Researcher: The target is a TfoX/Sxy family protein from Xanthomonadales, possibly a single domain, and the binder is a nanobody. Both are numbered sequentially.

Target: MTQGRASKTNLASEYVAYIADQLSAHREVQVKRFFGGVALLANNIQFAIIMKDTLYFCVHPDNRQHYLDRGMGPFTYQTAKGTVSVQRYYEVPADILEDSEILASWMDIAMVDARQ

Starting nanobody: QVQLVESGGGLVQSGDSLRLSCTASGRDISLFGMGWYRQAPGKRRELVADISPLGYINYADSVKGRFTISRDNTKDTVYLQMNSLKPEDTAVYYCNAYLMKLEESYWGKGTQVTVSS

The predicted pose of the binder on its target:
């Protein structure tokens, strides 16, 4: 029997606030709770998630190679039946996080990909 | 296809406790994020609590410290223990199951919780 762990306050985390501030310089971002983590929305479109202080952007298969070329993979989680890979969301590379202009460009692509 | 059936709602007094259960059929819930939402008359549906497949939890600020979400994957069941109930907790409570891999969401029909003062 699996009991729930004590929740980390995802909306109040310093990482979530930092990422939301970085992205909000480009577009208005909403943050909402999402299954033990947070989702990020712009124009009512969920384009990103943050799980365990890691940012993932929504990715259409056509754009997946940009992430793979940087050694990034999909969001994964463990279950009793093995690892589940969520191909819809890929980790944003650390060097992209450090460059606000490039981050904004990747955010715009993620918003387009989220519509598809 | 997942079917979700909630139970445990009812009419209680302020300060009482209730335990809601949501049992899934059709699929193994160990792959799903699970959640409880509620909707009071004239209000938007709001998140009460959710729990990831690995057991990471969110709570709405209004229920922190009073409500506890848990899951028992062997019974395909998620629970909401509601303590220190207030009239403001009066709502229909809905179970939600979300499979992130396929972006599939399933909802139960809801169970009424009414808290009188």
């Amino acid at each position: 029997m699996t009991q729930g762990r004590a929740s980390k306050t995802n909306l109040a985390s310093e990482y979530v606030a930092y990422i939301a501030d970085q992205l909000s310089a480009h577009r208005e971002v909403q943050v909402k709770r999402f299954f033990g983590g947070v989702a990020l929305l712009a124009n009512n479109i969920q384009f990103a998630i943050i799980m365990k202080d890691t940012l993932y952007f929504c990715v259409h298969p056509d754009n997946r190679q940009h992430y793979l070329d940087r050694g990034m993979g999909p969001f994964t989680y463990q279950t009793a039946k093995g690892t589940v890979s969520v191909q819809r969301y890929y980790e944003v590379p650390a060097d992209i996080l450090e460059d606000s202009e490039i981050l904004a460009s990747w955010m715009d692509i993620a918003m387009v990909d989220a519509r598809q | 296809q997942v079917q979700l059936v909630e139970s445990g709602g009812g009419l209680v007094q302020s300060g009482d406790s209730l335990r809601l259960s949501c049992t899934a059929s059709g699929r193994d819930i160990s792959l799903f994020g699970m959640g409880w939402y509620r909707q009071a008359p004239g209000k938007r549906r709001e998140l009460v609590a959710d729990i990831s497949p690995l057991g990471y939890i969110n709570y709405a600020d209004s229920v922190k410290g009073r409500f506890t979400i848990s899951r028992d994957n062997t019974k395909d069941t998620v629970y909401l223990q509601m303590n220190s109930l207030k009239p403001e907790d009066t709502a229909v409570y809905y179970c939600n199951a979300y499979l992130m891999k396929l972006e599939e969401s399933y909802w139960g029909k809801g169970t009424q919780v009414t808290v009188s003062s």

Where is the site?

Modeller: It spans the target's strands and loops around Arg33 to Gly37 and Phe75 to Arg88. All structures and outcomes here come from computation, not measurement.

Researcher: The binder's Gly33 grazes the target's Phe35. What's the binding outcome of Gly33Ser?

Modeller: A large predicted reduction from the parent, the best design so far. No reliable pose emerges, perhaps because a side chain crowds Phe35.

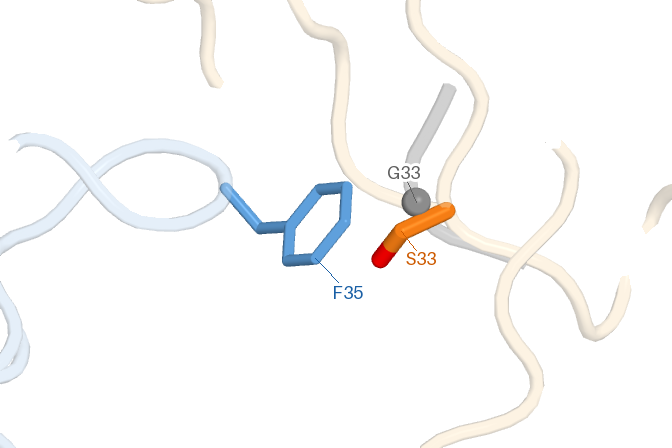
Gly33Ser beside Phe35, with the old side chain gray, the new one orange and target residues blue. In every panel, a dashed line is a polar contact in that particular model; a bond that most other predictions lack is treated as absent in the text.

Researcher: The binder's Leu31 lies against the target's Thr79, and its backbone hydrogen-bonds to Tyr77. Is Leu31Arg enhancing, neutral or detrimental?

Modeller: Strongly detrimental in the prediction, with no dependable pose. In this parent, nearby positive charge, such as the target's Lys81, may disfavor arginine.

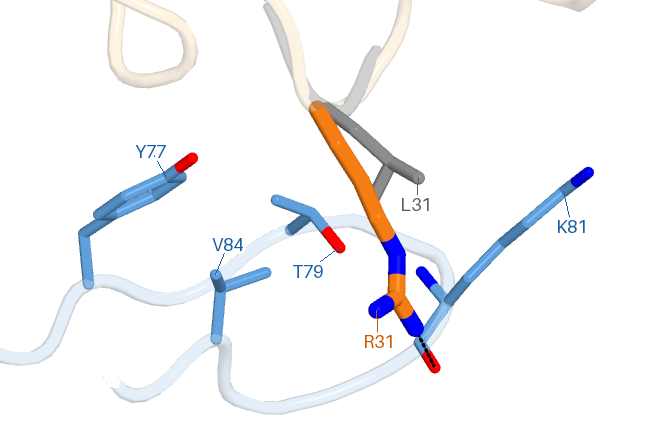
Leu31Arg with target Tyr77, Thr79, Lys81 and Val84.

Researcher: The binder's Ser30 brushes the target's Thr79. Imagine a mutant differing only by Ser30Tyr. How would its affinity compare?

Modeller: Lower than the parent's, as modelled. Tyrosine rests on Thr79 and Lys81, but the binder's Leu31 loses Thr79, so the ring may displace a useful contact.

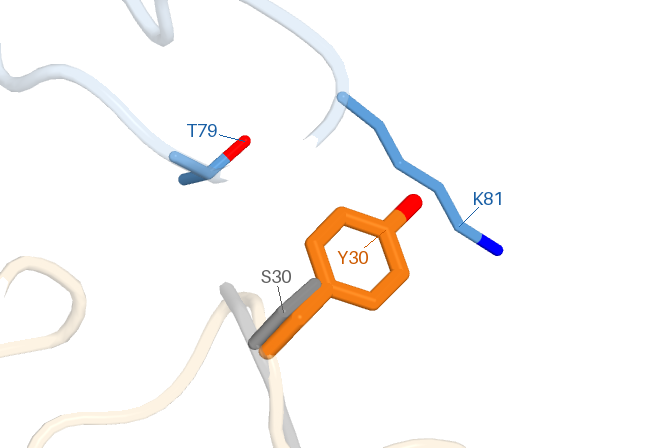
Ser30Tyr with target Thr79 and Lys81.

Researcher: The binder's Ser52 just reaches the target's Phe35. How does Ser52Asp change affinity?

Modeller: It is predicted to lower it sharply, leaving the pose uncertain. Burying a charge beside an aromatic ring is probably costly.

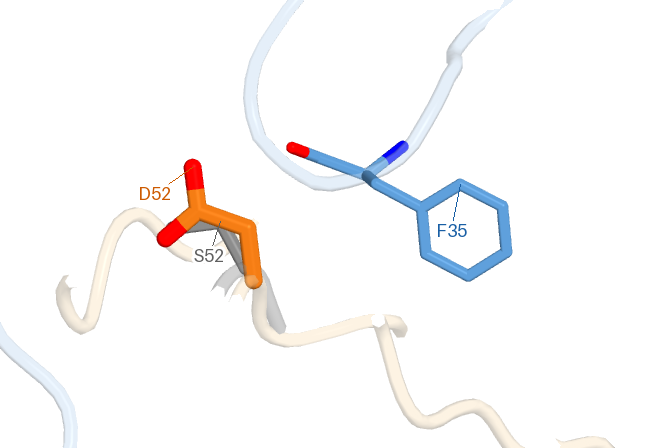
Ser52Asp, laid onto the parent's pose, beside target Phe35.

Researcher: The binder's Met100 nestles against the target's Phe34, Phe75 and Val86, while Leu31 meets Tyr77 and Thr79. What's the outcome of Leu31Arg/Met100Leu?

Modeller: A large computed reduction, without a trustworthy pose. Leu31Arg alone already does this, so the effect of Met100Leu is unknown.

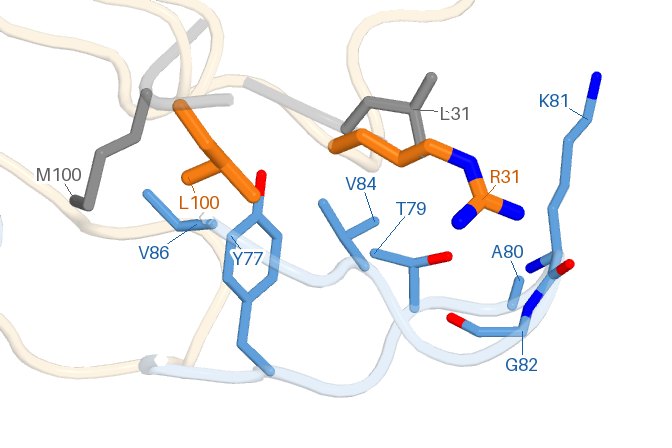
Leu31Arg/Met100Leu, laid onto the parent's pose, with target Tyr77, Thr79, Val84 and Val86.

Researcher: The binder's Tyr56 contacts the target's Gly36 and Lys52, hydrogen-bonding to the latter, and its Lys101 leans on Val84. How would you classify Tyr56Met/Lys101Phe?

Modeller: Predicted to be strongly detrimental, with no settled pose. Losing the tyrosine's ring and hydroxyl could matter, as could the phenylalanine's bulk; the two can't be separated.

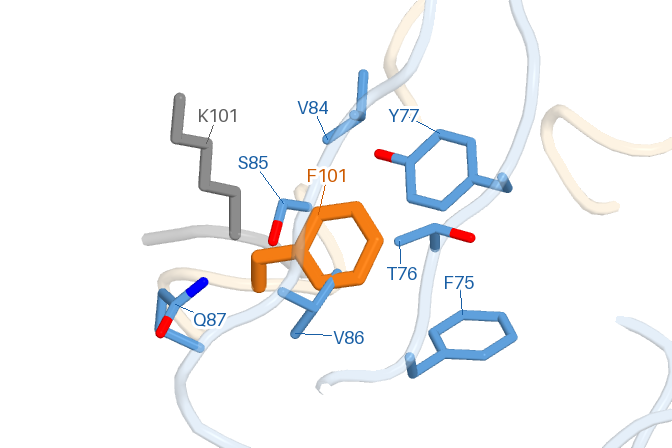
Lys101Phe, laid onto the parent's pose, with target Tyr77, Val84 and Val86.

Researcher: The binder's Leu54 sits against the target's Tyr77 and Gln78. How would a Leu54Ile mutant compare?

Modeller: Higher predicted affinity, so it becomes the parent. Isoleucine keeps only Tyr77, and the binder's Leu31 loses Thr79, so the contacts don't explain the gain.

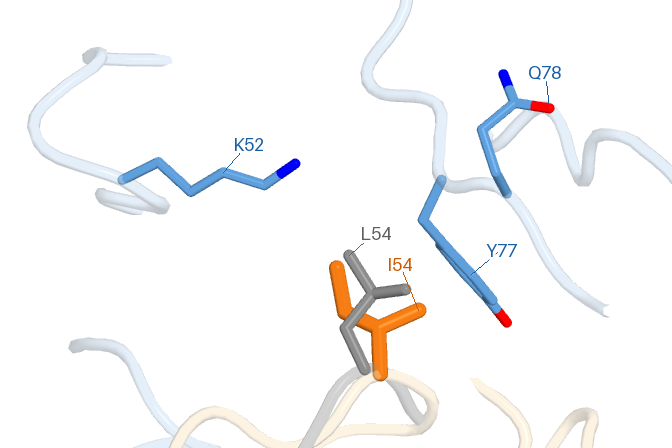
Leu54Ile with target Lys52, Tyr77 and Gln78.

Researcher: The binder's Pro53 rests on the target's Tyr77, and Lys101 now only skims Val84 and Ser85. How does Pro53Thr/Lys101Glu change affinity?

Modeller: It probably lowers it, by the prediction. Threonine keeps Tyr77, glutamate meets Val84 and Val86, and the binder's Ser52 settles on Phe35, but its Asp28 loses a salt bridge to Lys81. That loss or a looser loop without proline may be responsible; neither change is isolated.

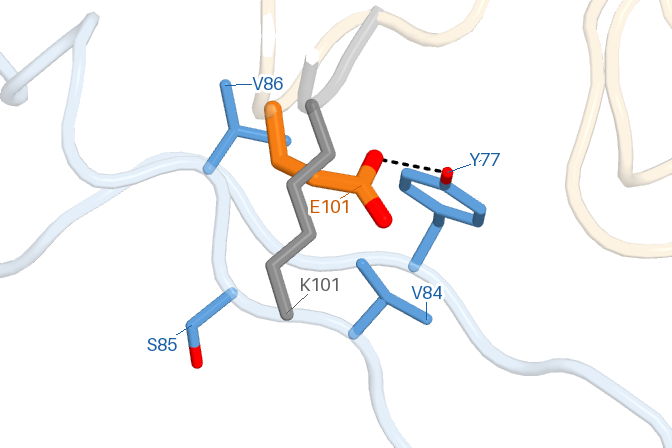
Lys101Glu with target Tyr77, Val84, Ser85 and Val86.

Researcher: The binder's Glu103 forms a salt bridge with the target's Arg88. What's the outcome of Glu103Gln?

Modeller: No meaningful predicted shift, so the parent stays. Glutamine still lies against Arg88, and the binder's Met100 trades Val86 for Tyr77. The charge pairing seems dispensable.

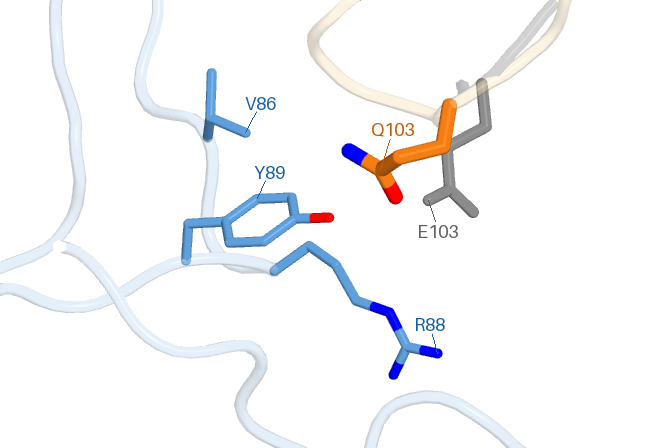
Glu103Gln with target Val86, Arg88 and Tyr89.

Researcher: The binder's Asn58 touches the target's Arg33 and Gly36 and hydrogen-bonds to the Gly37 backbone. Is Asn58Thr enhancing, neutral or detrimental?

Modeller: Severely detrimental as computed, with no convincing pose. Shorter, branched threonine probably can't reproduce the amide's bond to that loop.

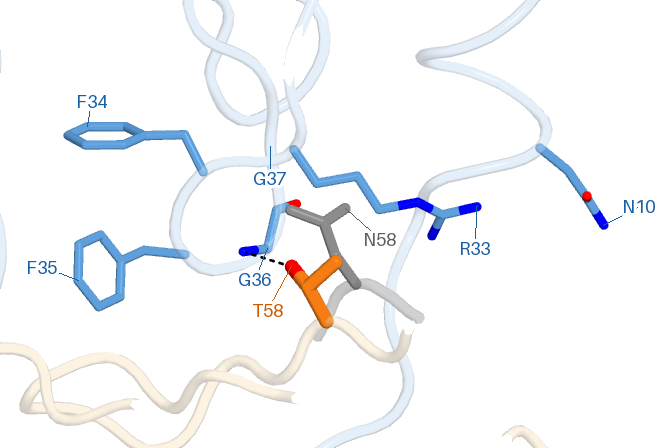
Asn58Thr with target Arg33, Gly36 and Gly37.

Researcher: With the binder's Gly33 still grazing Phe35 and Asn58 bonded to Gly37, how would Gly33Asn/Asn58Arg compare?

Modeller: Far lower expected affinity, and the pose is unresolved. Both positions have already resisted a substitution, so either change could be responsible.

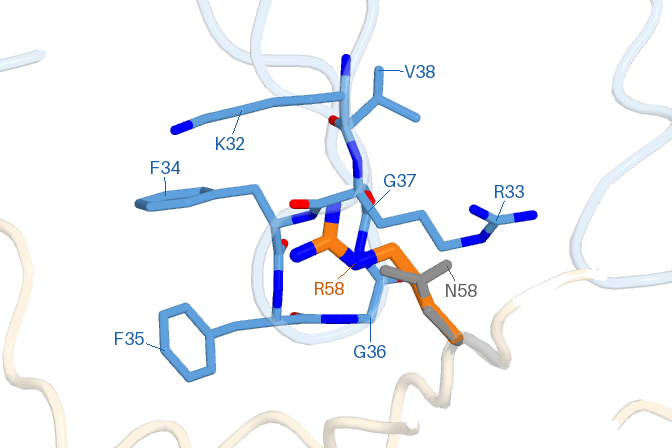
Asn58Arg, laid onto the parent's pose, with target Arg33, Gly36 and Gly37.

Researcher: The binder's Glu104 has no persistent target contact. How does Glu104Arg change affinity?

Modeller: The prediction leaves it roughly unchanged, and the parent stays. Arginine finds no steady partner either, which probably explains why reversing the charge matters little.

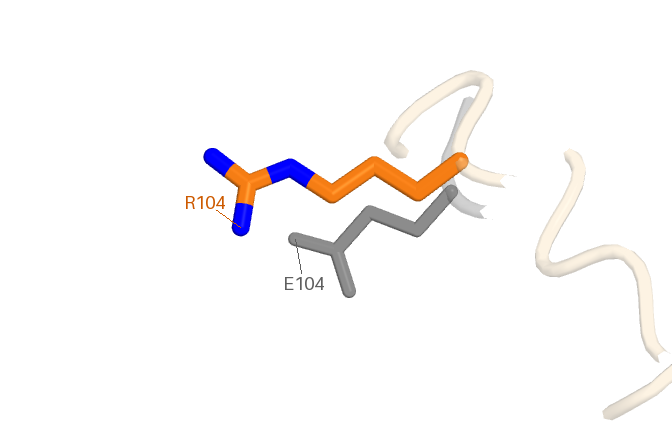
Glu104Arg, with no target residue close enough to draw.

Researcher: The binder's Ser52 lightly touches the target's Phe35 and Gly36. What's the outcome of Ser52Leu?

Modeller: A predicted improvement, making this the parent. Leucine presses against Phe35 and Tyr77, plausibly filling a hydrophobic gap. The pose shifts: the binder's Ser30 gains Lys81, and its Leu31 and Pro53 gain Thr79, while its Ile54 leaves Tyr77 and its Asp50 loses a hydrogen bond to the Gly36 backbone.

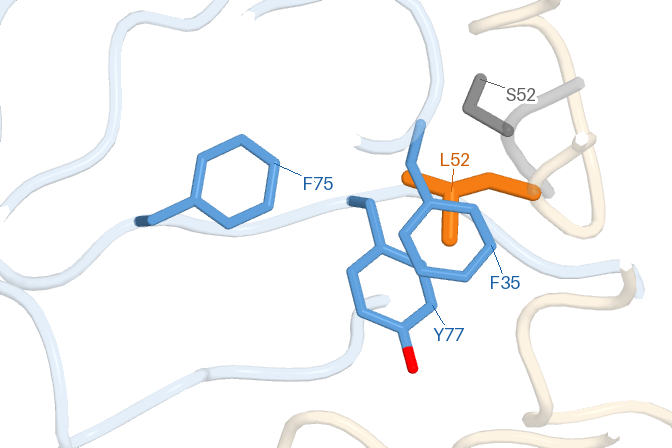
Ser52Leu with target Phe35, Phe75 and Tyr77.

Researcher: From that contact with Phe35 and Tyr77, how would you classify Leu52Asp?

Modeller: Strongly detrimental in the model, with no credible pose. Aspartate fares badly here in both parents, suggesting these rings favor a nonpolar neighbor.

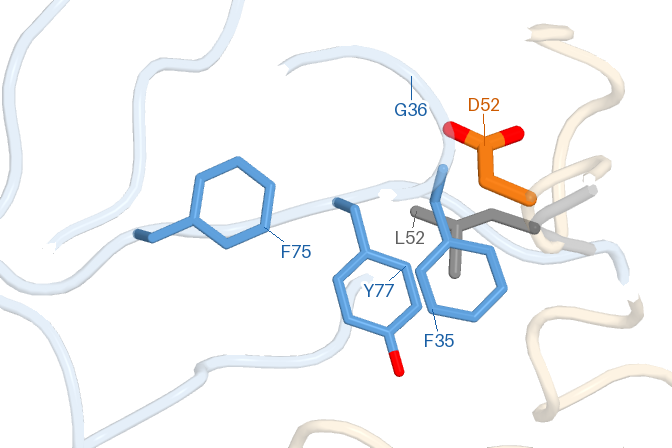
Leu52Asp with target Phe35, Gly36, Phe75 and Tyr77.

Researcher: The binder's Ile54 now lies on the target's Gln78 and Thr79. How would an Ile54Ser mutant compare?

Modeller: Much lower predicted affinity, without a reliable pose. Serine probably lacks the nonpolar bulk that leucine and isoleucine supply.

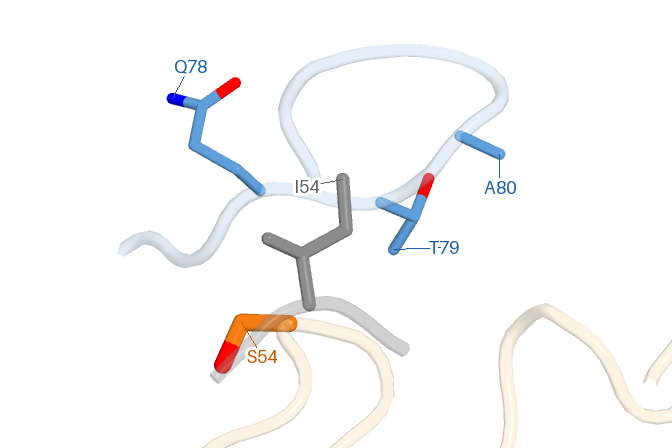
Ile54Ser with target Gln78, Thr79 and Ala80.

Researcher: The binder's Leu31 contacts the target's Thr79 and bonds through its backbone to Tyr77, while Lys101 touches Val84. How does Leu31Arg/Lys101Glu change affinity?

Modeller: It is predicted to raise it, and both changes are kept. Arginine retains the backbone bond and reaches Val84; glutamate also touches Val84 and hydrogen-bonds to Tyr77. Replacing lysine with an acid may make arginine's charge tolerable, unlike earlier, but the parent has changed too, so neither earns the credit alone.

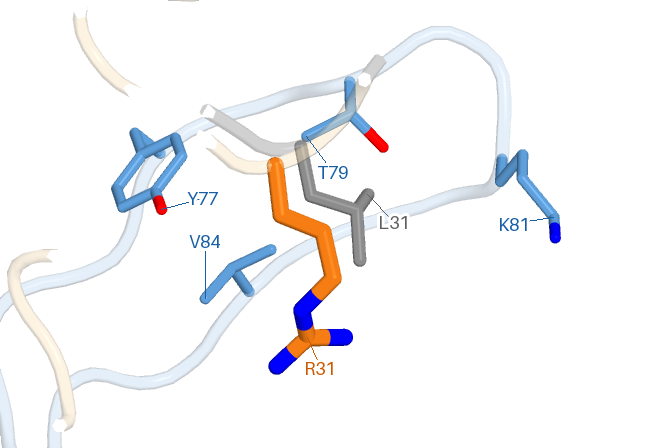
Leu31Arg with target Tyr77, Thr79, Lys81 and Val84.

Researcher: Which design is best overall?

Modeller: The one carrying Leu31Arg/Ser52Leu/Leu54Ile/Lys101Glu. It is predicted to bind far better than the start, with a confidently modelled interface.

Final nanobody: QVQLVESGGGLVQSGDSLRLSCTASGRDISRFGMGWYRQAPGKRRELVADILPIGYINYADSVKGRFTISRDNTKDTVYLQMNSLKPEDTAVYYCNAYLMELEESYWGKGTQVTVSS

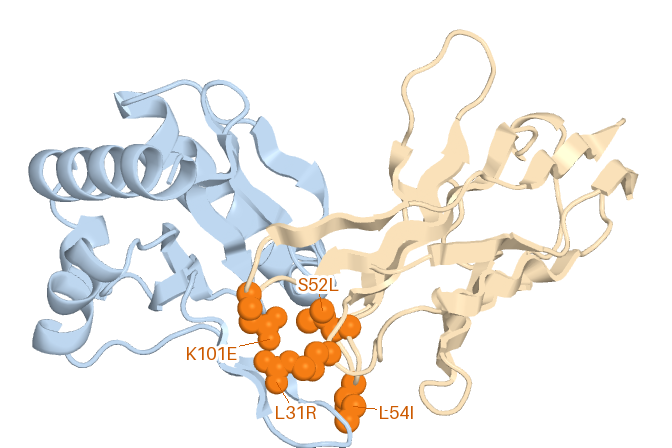
The final complex, target pale blue and binder pale orange, with side chains that differ from the start as orange spheres.

Researcher: What does this target want from a binder?

Modeller: The predictions favor nonpolar cover for its aromatic patch: binder Leu52 against Phe35, Phe75 and Tyr77, with Ile54 on neighboring Gln78 and Thr79. The binder's Pro53, Tyr56, Tyr98 and Met100 add packing, though their individual worth is untested.

They also favor glycine at binder position 33 and asparagine at 58, bonded to the target's Gly37 backbone. The binder's Asp50 bonds to the Phe35 backbone and its Asp61 pairs with Arg33. Binder Arg31 and Glu101 are favored together, near Tyr77 and Val84, while charge at 103 and 104 seems to matter little.

The predictions argue against aspartate at binder position 52, serine at 33 or 54, threonine at 58, tyrosine at 30, and arginine at 31 in the otherwise unchanged starting design.